# Minibinder design against a Haloferacales ester cyclase

Target, an ester cyclase from Haloferacales: MFSNVCTFGALAMTATQNHQETVAETVNTAIMEAFNEGDPDRIDGVFTEDFVCHLTGGMSVEGSEGYKERIRGMRTAFPDFHKELAFFVTDGDEAAVQYRWSGTHDGEFMGVEPTGNRVESTSVALLRFEEGKLAEMWAYSDGQTVMQQLEGDA

Starting binder: MNVPPFEVKYKDIEDKELRKKLKKLVRKMFRVGKKGMTQKDFRELYKEFQELMELAYLDYLRQEARQ

This is the structural model for those sequences.
Amino acid sequence: MFSNVCTFGALAMTATQNHQETVAETVNTAIMEAFNEGDPDRIDGVFTEDFVCHLTGGMSVEGSEGYKERIRGMRTAFPDFHKELAFFVTDGDEAAVQYRWSGTHDGEFMGVEPTGNRVESTSVALLRFEEGKLAEMWAYSDGQTVMQQLEGDA
Amino acid sequence: MNVPPFEVKYKDIEDKELRKKLKKLVRKMFRVGKKGMTQKDFRELYKEFQELMELAYLDYLRQEARQ
């Protein structure tokens, strides 16, 4: 197999002389590992003490512990939850990121009892960094598309 | 189709109008977020962000094909 794009991030460890890992790459790697491996502690040391994640509707998630609860919640609803970084752009201490995620609806999610349906969706986050750590996030997930998949025919 | 993770660097986008649009959009997204996002506002910006990032990836692929 000449290209195995699904695993190449893990094998890039020898690209030493021409690439330095940015703050955005470090932070996003930690987030994806925490979600995909079901190990929320992977974000330890990655967020500022006063980190906040803003959600639509004026709701927020505060601190690393709050974000870990979010990870646990998603993995309870989708035990095979998988999140991938799709596109991102950085400019100074800010970044905009698009994620793709998928999972099988095997636990209560957004008030809906498990359906067994496969869900695939995208989400976007705006990231602000301070001194090499994630200080602030604005997260949007397309809940309408997810709900349509939960309500779809089997 | 799964696209590998792709970082966009503004300076590497050859299409100058695309570069300008993407940069302006991202700055607007942060401004809207800092003012308190509504679901509707962010949905429209999200769709545009997705479209422009896909175009930036295609711009990159065209550059790679010319080697």

All structures and binding changes described here were computed predictions rather than experimental observations.

## The target strand around Phe87

The first step was M53Q, and predicted engagement of the target waned. Met53, on the binder's second helix, had packed against target Phe87, Phe88 and Val89. Glutamine hydrogen-bonded to target Gln98, but of the old partners it kept only Phe87, and the binder shifted. The polar amide was probably a poor trade for methionine on this hydrophobic patch. The starting sequence remained the working design.

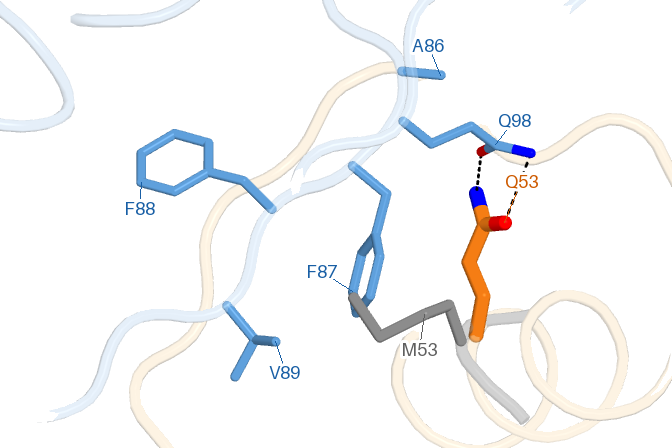
M53Q beside target Phe87, Phe88, Val89 and Gln98, with the old side chain gray, the new one orange and the target's residues blue. Dashes in these pictures mark polar contacts in a single prediction; the text counts only contacts that most of the models share.

By the model's reckoning, F6E gave a weaker binder than the working design. Phe6, in the binder's strand, had formed backbone hydrogen bonds with target Ala86 and Phe88 while resting on Phe87. Glutamate lost these and only grazed target Glu25 and Phe88 in an altered pose. Removing the ring likely loosened the strand pairing, and a negative charge near Glu25 may have added to the cost.

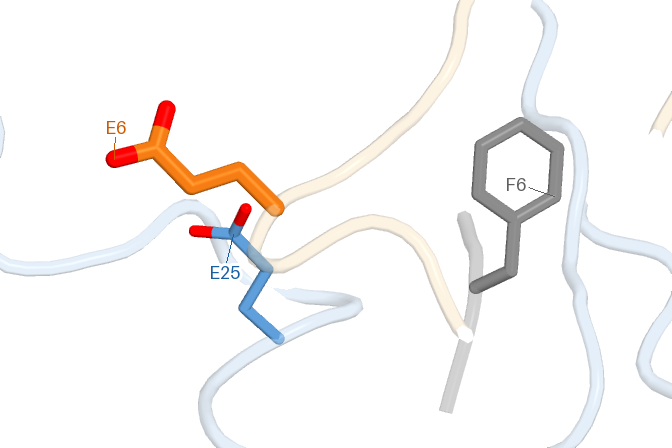
F6E near target Glu25, with the old binder laid onto the new pose.

The predicted effect of V8W on binding was negative. Val8, in the same binder strand, had paired with the backbone of target Phe88 and packed on Val89. Tryptophan instead lay against target Phe87 and bonded to the backbone of Thr90. The binder moved, and its Phe6 lost the bond to target Ala86, suggesting that the large ring did not fit where compact valine had.

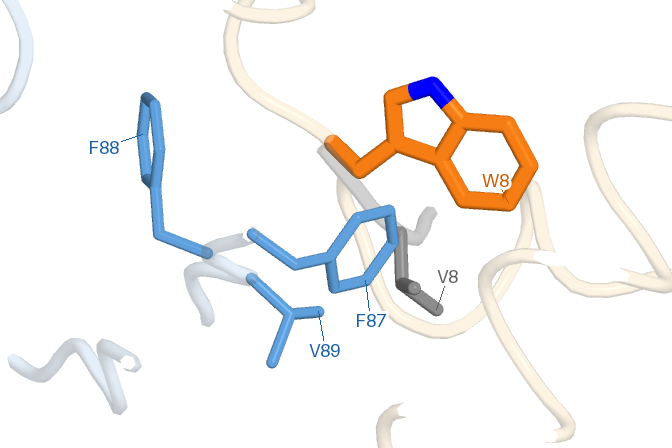
V8W with target Phe87, Phe88 and Val89.

## The patch around target Leu126 and Trp138

Introducing F30H lowered the predicted affinity. Phe30, on the binder's first helix, had spanned target Glu94, Ala95, Leu126, Leu127 and Trp138. Histidine reached only Leu126 and Trp138, and binder Lys34 also came away from that tryptophan. The smaller, more polar ring apparently covered too little of the patch.

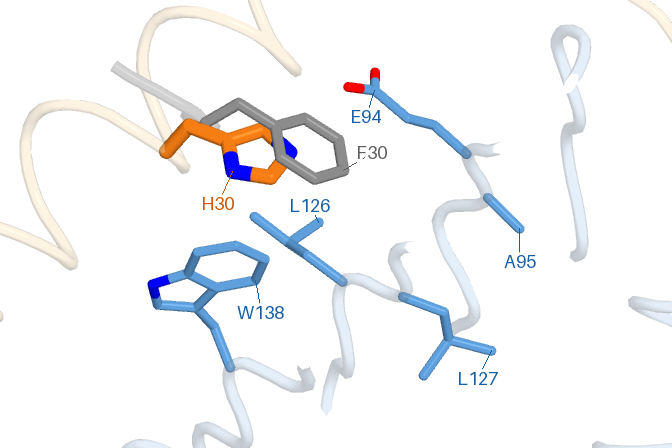
F30H among target Glu94, Ala95, Leu126, Leu127 and Trp138.

Against the target, F30L made for a worse binder in the model. Leucine likewise retained only target Leu126 and Trp138. The binder repositioned, losing the backbone hydrogen bond from its Gly33 to target Trp138. Since leucine is nonpolar, the result suggested that phenylalanine's size and shape mattered as well as its hydrophobicity.

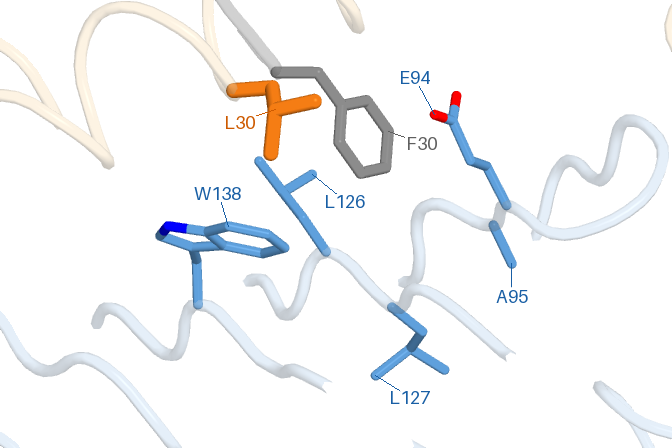
F30L among target Glu94, Ala95, Leu126, Leu127 and Trp138.

## The binder's second helix

The prediction for F49A was, in short, far worse. Binder Phe49 had rested on target Val89, Ala96 and Gln98, whereas alanine merely brushed Phe87. The pose changed, and binder Val3 and Phe6 both left target Phe87. The ring therefore seemed to fill space against the target's strands and to steady the binder's own strand indirectly.

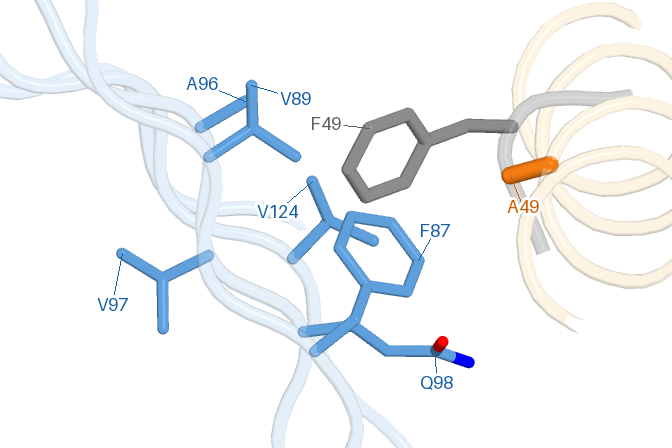
F49A with target Phe87, Val89, Ala96, Gln98 and Val124.

With E64Q, modelled engagement of the target intensified, and this variant became the working design. Neither glutamate nor glutamine at this position near the binder's C-terminus touched the target consistently, so contacts did not explain the gain. Shedding a negative charge could have helped against an acidic target, but that remained conjecture.

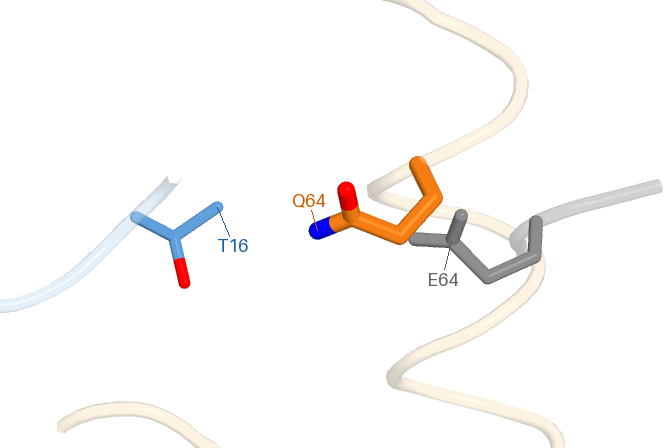
E64Q with target Thr16.

The model judged the E54Q variant a weaker binder than the working design. Binder Glu54 had packed on target Phe87, and glutamine did the same, leaving no contact change to account for the loss. Neutralizing a glutamate was evidently not favored everywhere, and Glu54 stayed.

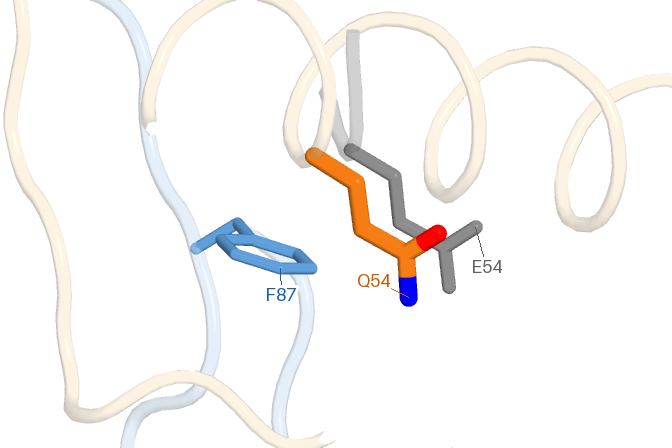
E54Q beside target Phe87.

## The binder's strand and the loop after it

F6Y had a negative effect on computed binding. Like binder Phe6, tyrosine paired with the backbone of target Ala86 and Phe88 and packed on Phe87. The visible loss lay elsewhere, between binder Phe49 and target Gln98. Local contacts offered no clear cause, although together with F6E the result pointed to a preference for a ring without polar groups.

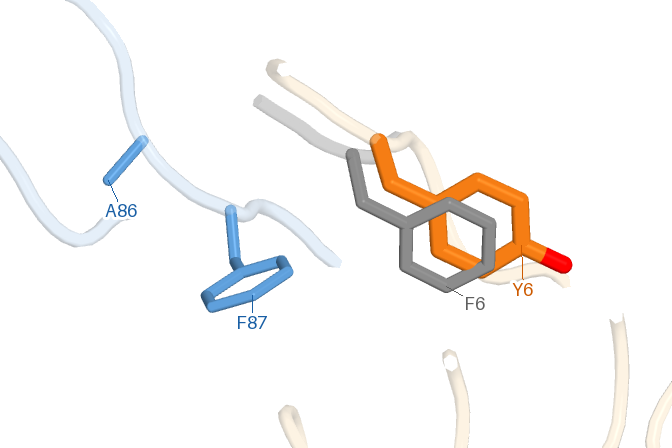
F6Y with target Ala86 and Phe87.

Putting D12T into the binder reduced its expected affinity. Asp12, in the binder's loop, had only skimmed target Gln17, and threonine made no lasting contact. Binder Tyr46 even gained a hydrogen bond to target Gln98, so the interface gave little explanation. A side chain branched next to the backbone may have suited the loop less well.

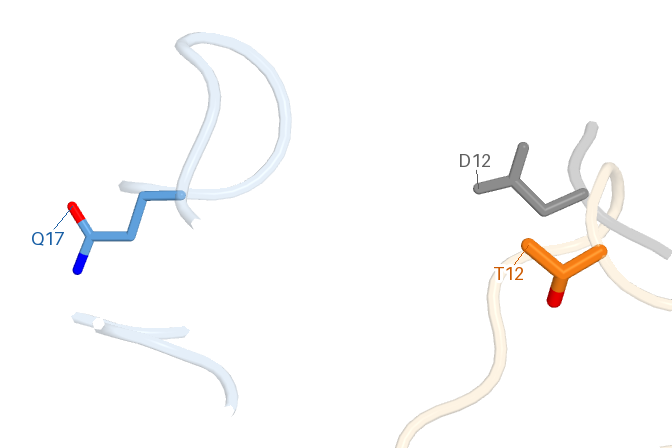
D12T near target Gln17.

## Binder position 30 and target Trp138

F30L, now applied to the design carrying E64Q, made for a much worse predicted binder. In this background, binder Phe30 had contacted target Glu94, Leu126, Leu127 and Trp138. Leucine again held only Leu126 and Trp138, the pose moved, and binder Phe49 lost target Gln98. The need for a broad side chain thus appeared in both backgrounds.

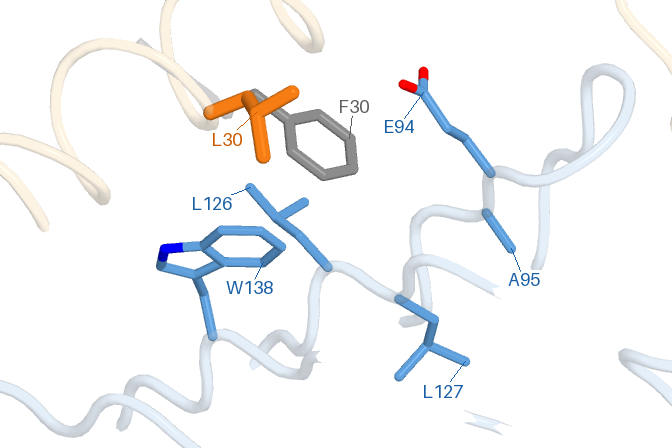
F30L with target Glu94, Ala95, Leu126, Leu127 and Trp138.

The computed verdict on F30V was also far worse. Valine kept target Leu126 and Trp138 but fell short of Glu94 and Leu127. As the binder shifted, its Met53 separated from target Val89. Every smaller residue tried here had given up the same edge of the patch, which probably explained why Phe30 was preferred.

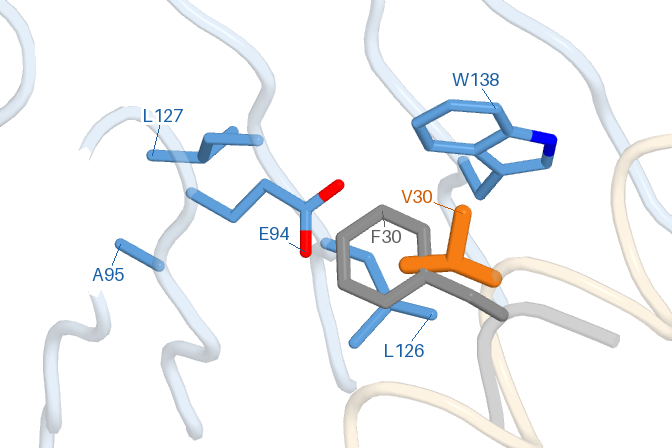
F30V with target Glu94, Ala95, Leu126, Leu127 and Trp138.

## The loop beside target Thr90 and Asp91

Predicted engagement of the target grew with Y10M, which joined E64Q in the working design. Tyr10, just past the binder's strand, had packed on target Val89 and Asp91. Methionine preserved that packing and added a backbone hydrogen bond with target Thr90. In the adjusted pose, binder Lys23 formed a salt bridge with target Asp91, and binder Glu7 met target Leu85. The slimmer, flexible side chain plausibly let the backbones approach and extend their pairing.

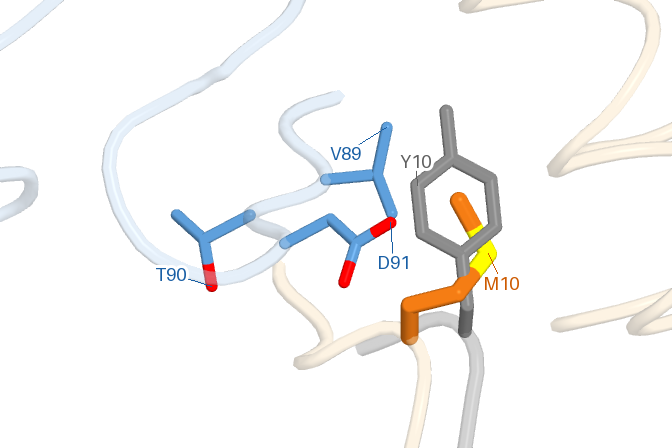
Y10M with target Val89, Thr90 and Asp91.

By the model's estimate, the D12N variant bound about as well as the working design, and it was not carried forward. Neither aspartate nor asparagine at this binder position had a stable target partner. Asparagine keeps aspartate's shape without its charge, so shape may have mattered more here, consistent with the earlier threonine result.

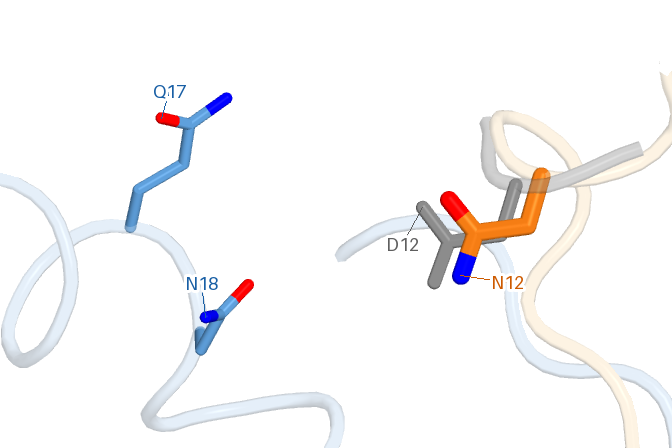
D12N near target Gln17 and Asn18.

## The rings of target Trp138 and Tyr140

The modelled effect of G33A on binding was positive, and the replacement entered the working design. Gly33, in the binder's first helix, had by then been making a backbone hydrogen bond to target Tyr140. Alanine instead packed against both Trp138 and Tyr140, while binder Gln39 gained a hydrogen bond to the backbone of target Gly143. The methyl group probably filled a small gap beside the rings, and alanine also favors a helix more than glycine does.

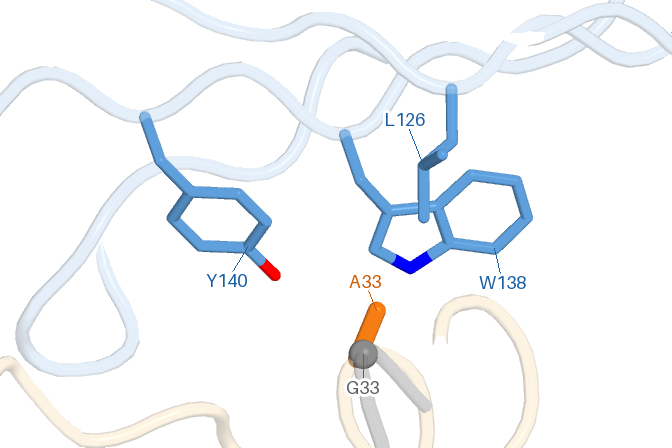
G33A with target Leu126, Trp138 and Tyr140.

## The surface around target Val89

Introducing V8Q sharply lowered the predicted affinity. Binder Val8 had been pairing with the backbone of target Phe88 and Thr90 and packing on Val89. Glutamine kept the Phe88 bond but lost the others and lay against Phe87. The binder shifted, breaking the salt bridge between its Lys23 and target Asp91. As with tryptophan, a longer side chain seemed unable to reproduce the snug fit of valine, which also naturally favors strands.

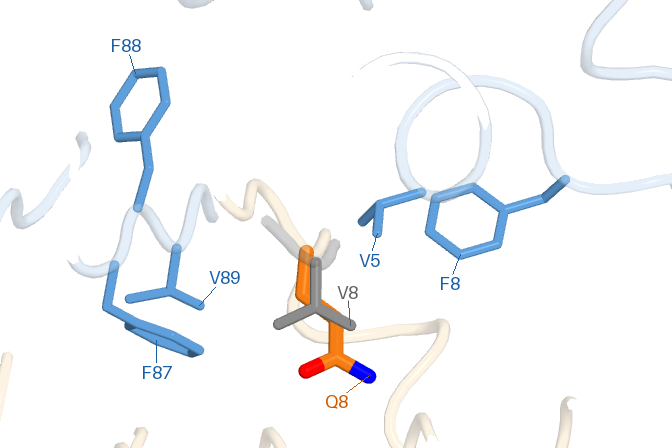
V8Q with target Phe87, Phe88 and Val89, along with the target's Val5 and Phe8.

F49A, applied to the current working design, made for a far poorer binder in the prediction. Binder Phe49 had covered target Phe87, Val89, Ala96 and Gln98, and alanine reached only Phe87. The pose changed, costing the hydrogen bonds from binder Gln39 to target Gly143 and from binder Gln50 to target Gln98. The replacements carried forward had apparently not made this ring dispensable.

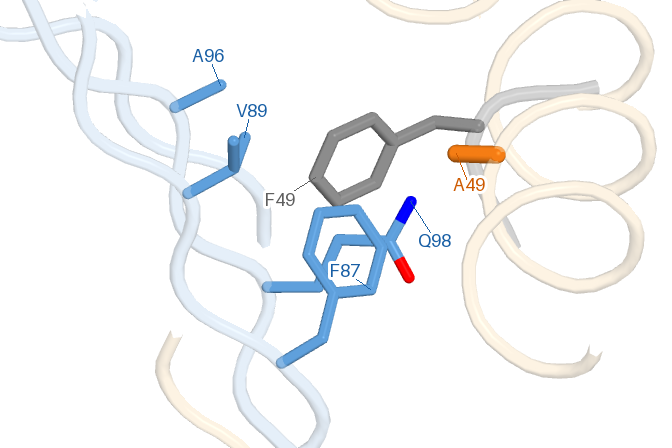
F49A with target Phe87, Val89, Ala96 and Gln98.

## The whole interface

The best design combined Y10M, G33A and E64Q. It was predicted to bind far better than the starting sequence, and its interface was modelled with confidence.

Final binder: MNVPPFEVKMKDIEDKELRKKLKKLVRKMFRVAKKGMTQKDFRELYKEFQELMELAYLDYLRQQARQ

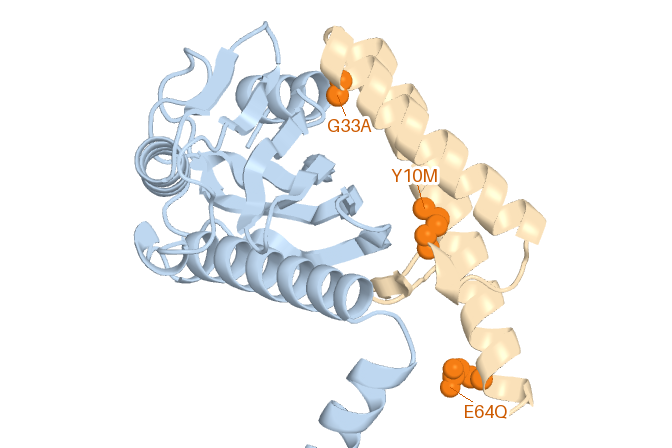
The whole final complex, with the target pale blue, the binder pale orange and the side chains that differ from the start shown as orange spheres.

The predictions favored a binder strand paired with the target backbone at Ala86, Phe88 and Thr90. On the binder, that arrangement did best with phenylalanine at position 6, compact valine at 8 and flexible methionine at 10. The binder's helices needed broad aromatic side chains at positions 30 and 49, the former over target Leu126, Leu127 and Trp138, the latter over Val89, Ala96 and Gln98. Hydrophobic methionine at binder position 53 suited target Phe87 and Val89, and small alanine at 33 suited target Trp138 and Tyr140. Salt bridges from binder Lys9 and Lys23 to target Glu21 and Asp91 accompanied this core, though neither lysine was varied.

The predictions argued against shrinking binder Phe30 or Phe49, lengthening Val8, or adding polar groups at positions 6 and 53. They also favored glutamine at binder position 64, glutamate at 54, and aspartate or asparagine over threonine at 12, although direct contacts did not explain those preferences.